# Side-chain replacements at a nanobody interface with a DUF86 protein

The target is a DUF86 domain-containing protein from Candidatus Methanollivieraceae, possibly a single domain of it: MNELTRALVEALQKDLGFLAKGVIAHSCEEIEKNDSNLKKEDLPILFDHVEKRIAFIKDEITARRIVGQLSDRFG

The starting binder is a 117-residue nanobody (VHH): QVQLQESGGGLVQPGGSLRLSCAASGSLSGIDVLGWYRQAPGKQRELVAAISNDDDTVYADSVKGRFTISRDNAKNTVYLQMNSLKPEDTAVYYCTAMNLRYIIQYWGQGTQVTVSS

In silico complex, binder last:
């Protein structure tokens, strides 16, 4: 897991616990990336898929809040 | 297809305990997560606890230290041990199975838990 991916997982862990890793890994797969080759330029498209998975787990309002925080921090 | 059947709900006094069970049948291929959601009247359904295929667990802050999720892989059953129950735990509790890759979720019918004096 590269440094960027690790930081994203850690940022989500407060809200999602162990689900954070799966949310990031599967979102990477959707954009034909993985936890070793994700780059900062991938983040806008990645965050669309992250938002969908958080909305699935929680709800749309919570998902937009969490992804907004990620975008502010990493973006 | 996955079918989920909950049991163990009921009426209990504050401070009491209940153990919920959820028997899973069908194909669990692709299922990443088993868990419990709850929904109180007039509120949104919320994640209570989840367990991964590697037995990692996560809990809602409101239940940490009081609830424990576990699984018995031989029986394809997931459990929720609920201790120190409070009136605010009153809800319908739903067992769920999730495929996070394809965003697919299966639900049980729900079991009512009522915590009242």
């Amino acid at each position: 897991m590269n440094e960027l991916t690790r930081a994203l997982v850690e940022a989500l862990q407060k809200d999602l616990g162990f689900l954070a890793k799966g949310v990031i890994a599967h979102s990477c797969e959707e954009i034909e990336k993985n936890d070793s080759n994700l780059k900062k330029e991938d983040l806008p498209i990645l965050f669309d898929h992250v938002e969908k998975r958080i909305a699935f787990i929680k709800d749309e309002i919570t998902a937009r809040r969490i992804v907004g925080q990620l975008s502010d921090r990493f973006g | 297809q996955v079918q989920l059947q909950e049991s163990g709900g009921g009426l209990v006094q504050p401070g009491g305990s209940l153990r919920l069970s959820c028997a899973a049948s069908g194909s669990l291929s692709g299922i990443d997560v088993l868990g419990w959601y709850r929904q109180a009247p007039g509120k949104q359904r919320e994640l209570v606890a989840a367990i991964s295929n590697d037995d990692d667990t996560v809990y809602a802050d409101s239940v940490k230290g009081r609830f424990t999720i576990s699984r018995d892989n031989a029986k394809n059953t997931v459990y929720l041990q609920m201790n120190s129950l409070k009136p605010e735990d009153t809800a319908v509790y739903y067992c769920t199975a999730m495929n996070l890759r394809y965003i697919i979720q299966y639900w049980g019918q729900g079991t009512q838990v009522t915590v009242s004096s």

Residues are numbered sequentially along each chain, without an antibody numbering scheme. The site is largely helical. Target Phe18 meets binder Val33 in CDR1 and Ala50, Ser52, Asp56 and Val58 in CDR2, with Val33 also reaching target Leu19. CDR3 covers target Lys52, Arg53, Phe56 and Ile57 and extends to His26 and Glu29. Binder framework residue Tyr37 hydrogen-bonds to the backbone of target Ile57.

All structures and effects described here are model predictions, unverified by experiment. Each mutant is made from and compared with the parent, the best design up to that point.

## CDR2 and the base of CDR3

I51F replaces a CDR2 isoleucine that only grazes target Phe18. The mutant underperforms in silico. The phenylalanine remains just as peripheral, so its ring adds bulk without adding packing, although the contacts do not explain the loss.

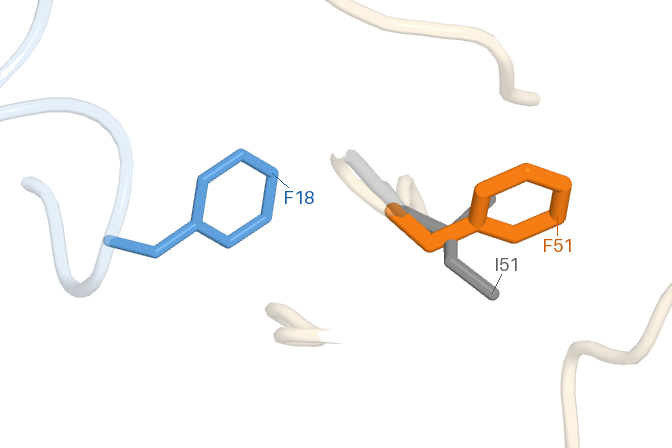
Binder I51F beside target Phe18, with the old side chain in gray, the new one in orange and target residues in blue. Each close-up shows one of several predicted models, with close polar atoms joined by dashes; the text counts only contacts that most of the models share.

Q105K changes a CDR3 glutamine that rests against target Phe56. This replacement is predicted to improve binding, and the mutant becomes the parent. Lys105 keeps the packing and adds a hydrogen bond to the Phe56 backbone. Its long chain probably lets it lie along the ring while delivering its amino group to the carbonyl.

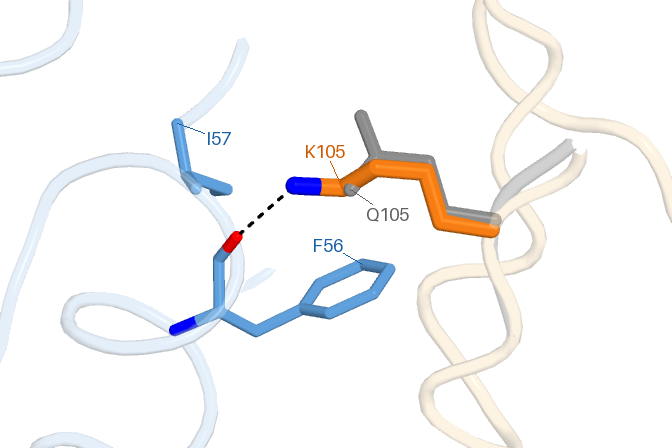
Binder Q105K with target Phe56 and Ile57.

In S52F, the residue replaced is a CDR2 serine packed against target Phe18. The change is predicted to destabilize the complex severely. No reliable binding arrangement emerges, suggesting that the space beside Phe18 cannot hold another ring.

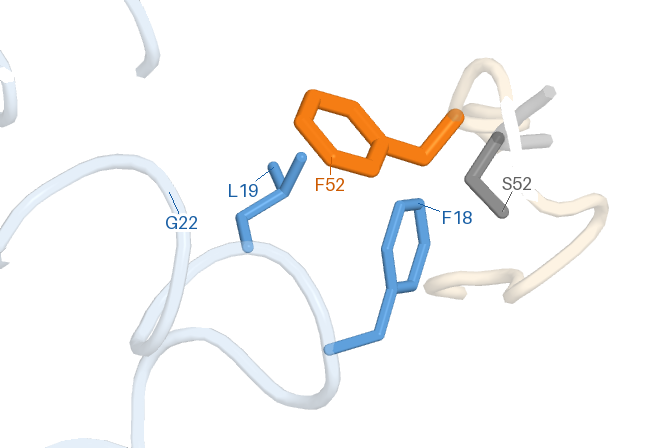
Binder S52F with target Phe18, Leu19 and Gly22.

S52H + K105R alters the same serine along with the lysine bonded to target Phe56. The pair is expected to hurt badly. Both new residues keep their predecessors' contacts, but binder Arg101 loses its packing on target Glu29 and a salt bridge that the parent makes to Glu30. Crowding by His52 would agree with the phenylalanine result, though the two replacements are not separated.

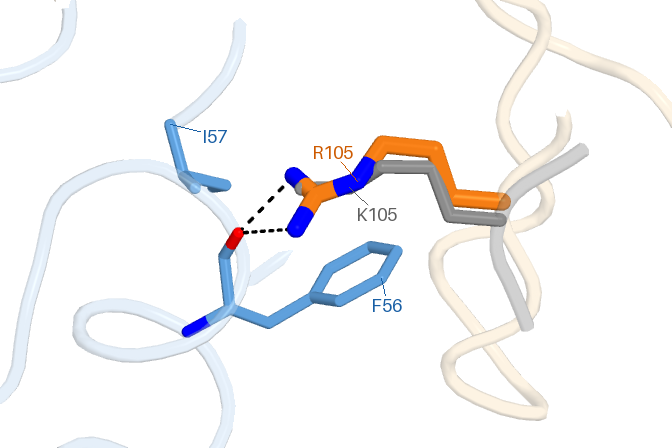
Binder K105R with target Phe56 and Ile57.

T57I replaces a CDR2 threonine at the fringe of target Phe18 and is predicted to impair binding. The new isoleucine still makes little contact. Elsewhere, binder Leu100 gains packing on target His26, while Arg101 loosens from target Glu29 and Glu30. A greasier side chain seems to offer little at this marginal position.

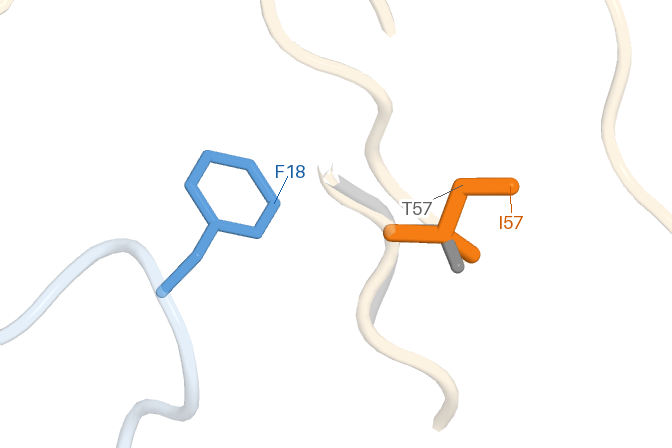
Binder T57I with target Phe18.

## CDR3 and neighboring CDR1 across the target helices

I104P changes a CDR3 isoleucine that brushes target Phe56. The mutant underperforms in silico by a wide margin. Pro104 does pack on Phe56, and binder Tyr102 reaches target Leu19 and Gly22. However, binder Val33 leaves Leu19, Met98 leaves Phe56, and Leu100 loses its backbone hydrogen bond to target Arg53. Proline restricts the backbone and lacks an amide hydrogen, so it probably reshapes the loop.

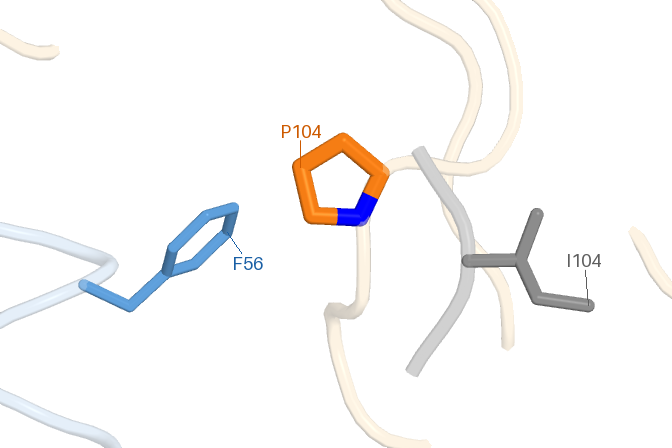
Binder I104P with target Phe56, the old binder superimposed on the new pose.

V33W + I103D replaces the valine on target Phe18 and Leu19 and the isoleucine on target Lys52, Arg53 and Phe56. Together they are predicted to impair binding greatly, and the model cannot place the binder with confidence. Tryptophan may overfill the first site, or aspartate may suit the Phe56 ring poorly despite the positive charges nearby. Either could be responsible.

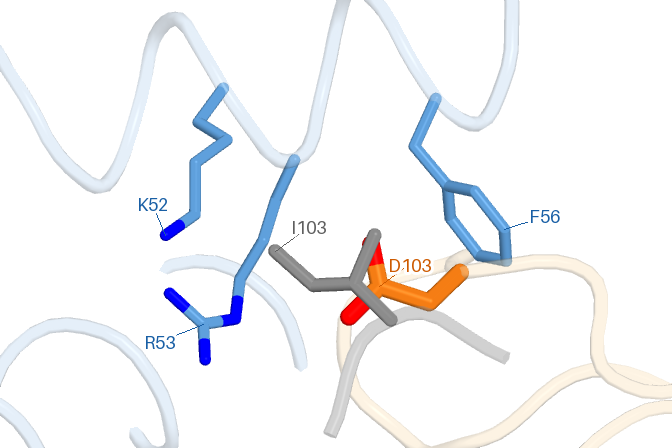
Binder I103D with target Lys52, Arg53 and Phe56, the mutant superimposed on the parent's pose.

R101Y removes an arginine that packs on target His26 and Glu29 and forms salt bridges with Glu29 and Glu30. Its backbone bonds to target Arg53, whose like charge lies close by. The replacement is expected to hurt. Tyr101 retains the packing and backbone bond but has no charge, which suggests that attraction to the glutamates outweighs repulsion from Arg53.

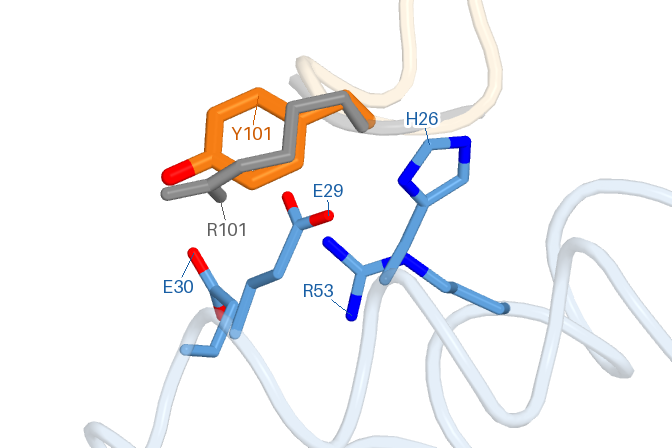
Binder R101Y with target His26, Glu29, Glu30 and Arg53.

I103T shortens the side chain lying across target Lys52, Arg53 and Phe56. Predicted binding is essentially unchanged, and the parent is kept. Thr103 gives up Lys52 but holds the other partners, which may be the more important ones. Binder Arg101 again loses its Glu29 packing and Glu30 salt bridge, so those losses alone are unlikely to explain the earlier setbacks.

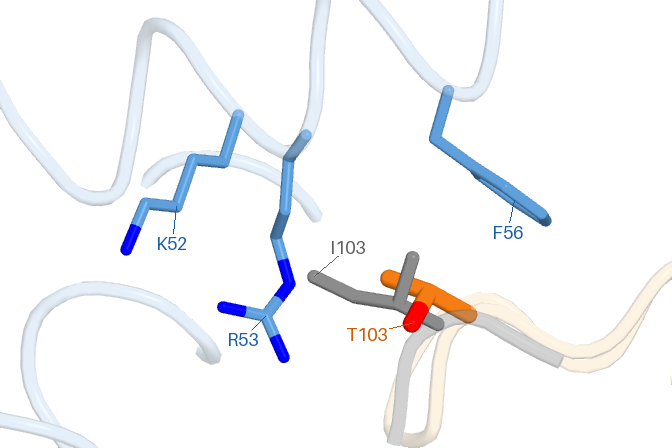
Binder I103T with target Lys52, Arg53 and Phe56.

R101T + K105Y replaces both the arginine facing the target glutamates and the lysine on target Phe56. The combination is predicted to destabilize the complex strongly. Thr101 packs on and hydrogen-bonds to target His26 and keeps the backbone bond to Arg53, but no longer reaches the glutamates. Tyr105 preserves the lysine's contacts, and binder Arg45 gains a bond to the Phe56 backbone. The added hydrogen bonds may not compensate for the lost positive charge, though neither replacement is tested alone.

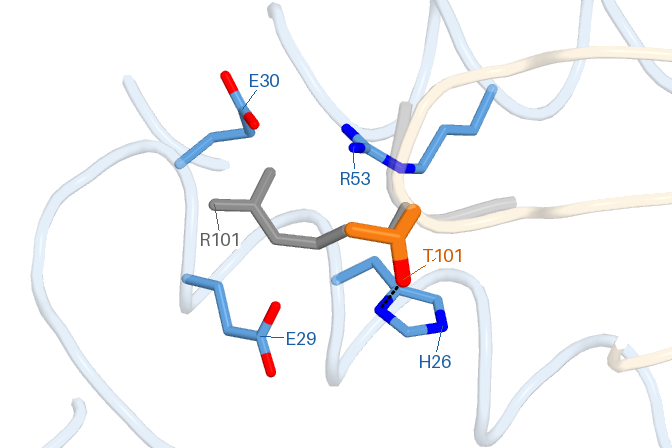
Binder R101T with target His26, Glu29, Glu30 and Arg53.

R101K exchanges the arginine bridging target Glu29 and Glu30 for the other long, basic residue. In silico the mutant is level with the parent, which is retained. Lys101 keeps the His26 packing and Arg53 backbone bond without forming a salt bridge. A flexible, positive side chain near the acidic patch may therefore be enough.

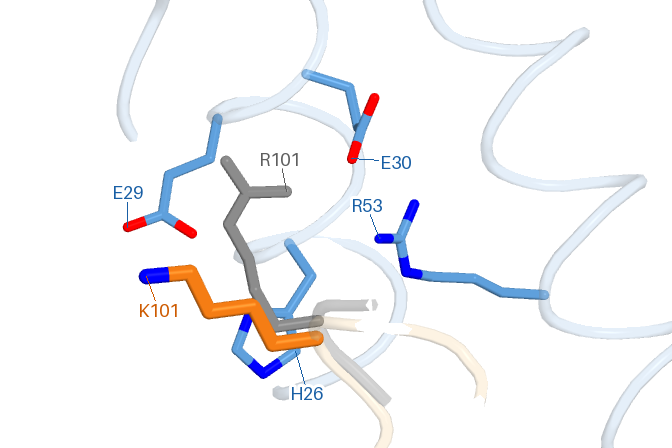
Binder R101K with target His26, Glu29, Glu30 and Arg53.

## The His26 and Phe18 surface

D32Y replaces a CDR1 aspartate that hydrogen-bonds to target His26 in the parent. It is expected neither to help nor to hurt and is not carried forward. Tyr32 finds no stable partner, and binder Arg101 again relaxes its hold on the target glutamates. The aspartate's hydrogen bond appears dispensable.

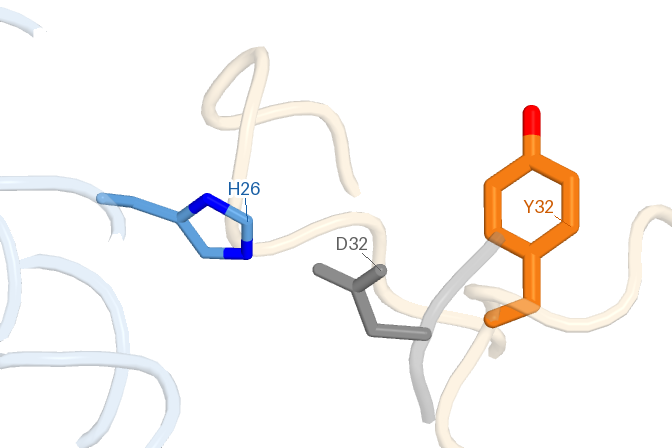
Binder D32Y with target His26.

D32N + S52R changes that aspartate together with the serine against target Phe18. A large impairment of binding is predicted, with no dependable model of the complex. Because position 32 tolerates tyrosine and every enlargement at 52 has fared badly, Arg52 is the likelier cause, although it is not isolated.

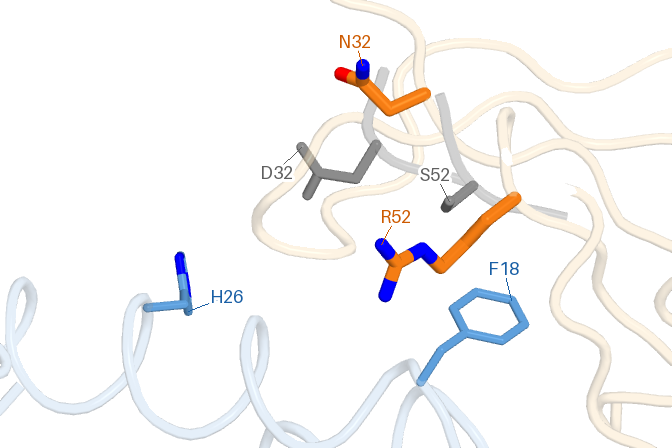
Binder S52R and D32N with target Phe18 and His26.

L100S shrinks a CDR3 leucine that packs on target Gly22, Phe56 and Ile57 and bonds through its backbone to Arg53. The mutant underperforms drastically in silico and has no well-defined position on the target. Serine could in principle keep the backbone bond, so the probable cause is the loss of a hydrophobic anchor between the target helices.

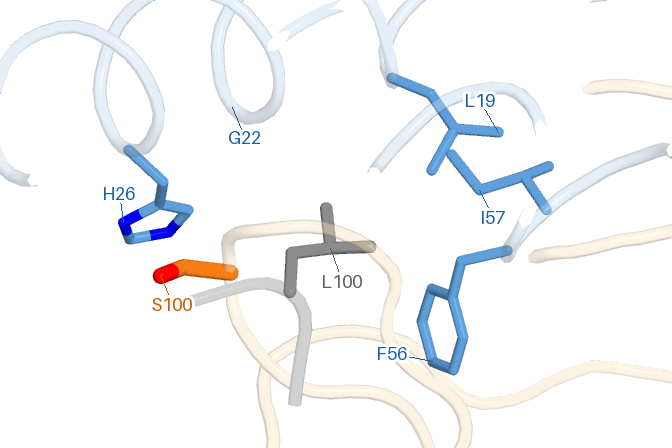
Binder L100S with target Leu19, Gly22, His26, Phe56 and Ile57, the mutant superimposed on the parent's pose.

## The Lys52 to Ile57 segment and its flanks

T57S + I103L alters the threonine at the edge of target Phe18 and the isoleucine on target Lys52, Arg53 and Phe56. The pair is predicted to stabilize the complex and is adopted as the parent. Ser57 remains peripheral, and Leu103 has the same partners as isoleucine. Leucine may fit that surface better, or serine may suit CDR2, but the contacts neither explain the gain nor assign it to one replacement.

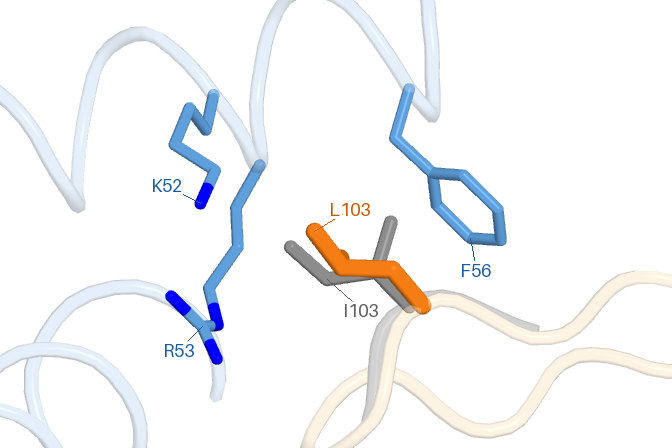
Binder I103L with target Lys52, Arg53 and Phe56.

R101H replaces the arginine that pairs with target Glu29 and Glu30. The mutant underperforms the new parent in silico. His101 packs on target His26 and Glu29, hydrogen-bonds to Glu29 and keeps the backbone bond to Arg53. Histidine is mostly neutral at physiological pH, so this result again points to a preference for positive charge.

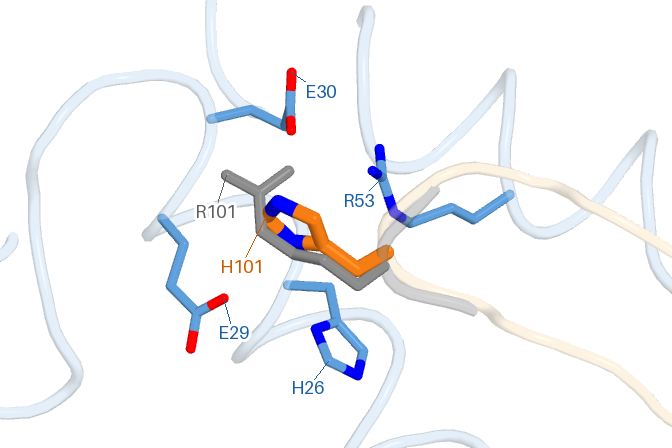
Binder R101H with target His26, Glu29, Glu30 and Arg53.

L100K + I104V changes the leucine on target Phe56 and Ile57 and the isoleucine that skims Phe56. These replacements are expected to hurt severely. The binder shifts, leaving Lys100 without a lasting contact. Val104 packs on Phe56 and binder Tyr102 meets target Leu19 and Gly22, but binder Val33, Met98 and Leu103 lose target Leu19, Phe56 and Arg53, respectively. A charge in the hydrophobic anchor site is a plausible cause. The rearrangement also resembles that of I104P, so Val104 may contribute.

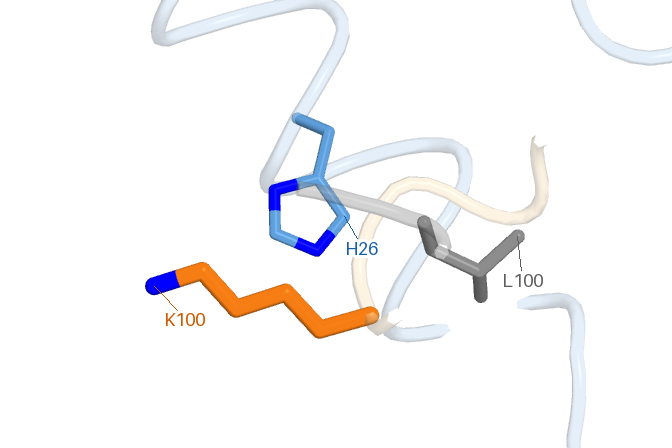
Binder L100K with target His26, the old binder superimposed on the new pose.

I51S + L103Y replaces the isoleucine marginal to target Phe18 and the leucine across target Lys52, Arg53 and Phe56. The mutant is predicted to impair binding. Ser51 stays marginal, while Tyr103 keeps the packing and adds a hydrogen bond to Arg53. Binder Met98, however, loses Phe56, and Arg101 loosens from the target glutamates. The larger ring may displace neighboring contacts, or serine may support CDR2 less well.

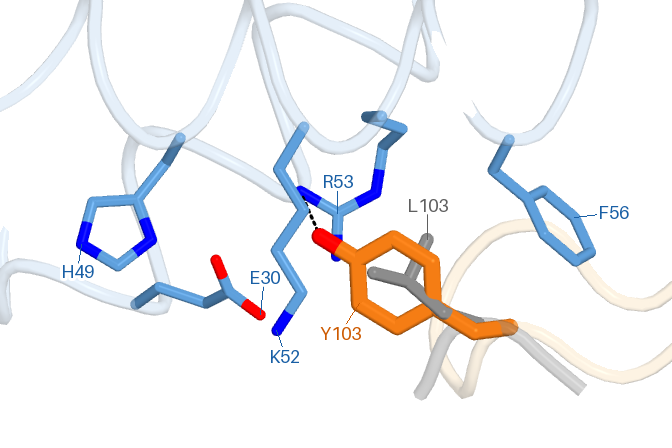
Binder L103Y with target Glu30, His49, Lys52, Arg53 and Phe56.

## The resulting interface

The best design carries T57S + I103L + Q105K. It far outperforms the starting nanobody in silico, and its interface is predicted with confidence.

Its sequence is: QVQLQESGGGLVQPGGSLRLSCAASGSLSGIDVLGWYRQAPGKQRELVAAISNDDDSVYADSVKGRFTISRDNAKNTVYLQMNSLKPEDTAVYYCTAMNLRYLIKYWGQGTQVTVSS

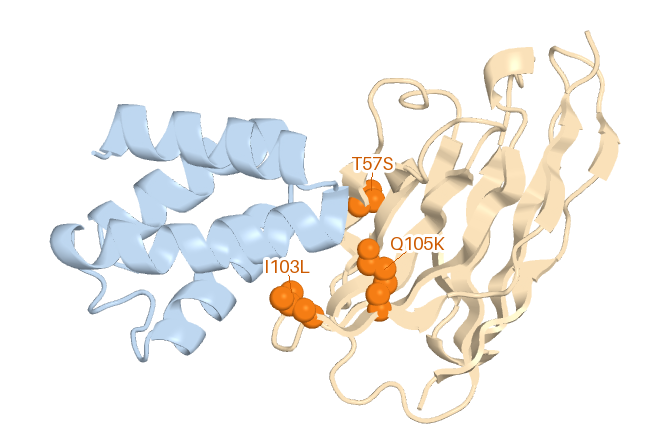
The final complex, with the target in pale blue, the binder in pale orange and side chains that differ from the start as orange spheres.

The predictions favor a binder that covers both of the target's aromatic patches closely. Around target Phe18 and Leu19, they favor retaining binder Val33, Ala50, Asp56 and Val58 and, above all, a small residue at 52. At target Phe56 and Ile57, they favor hydrophobic Leu100 as the anchor, supported by Met98 and a medium-sized, uncharged residue such as leucine at 103. Binder Lys105 and Tyr37 supply hydrogen bonds to the backbone of this segment.

Facing target His26, Glu29 and Glu30, binder position 101 does best with arginine or lysine. Position 32 appears permissive, while the models support keeping isoleucine at 51 and 104 and a small polar residue at 57. They disfavor bulk at 52, polar or charged residues at 100, neutral rings at 101 and proline at 104. An extra hydrogen bond is not reliably a predicted gain when it comes at the expense of existing packing or charge complementarity.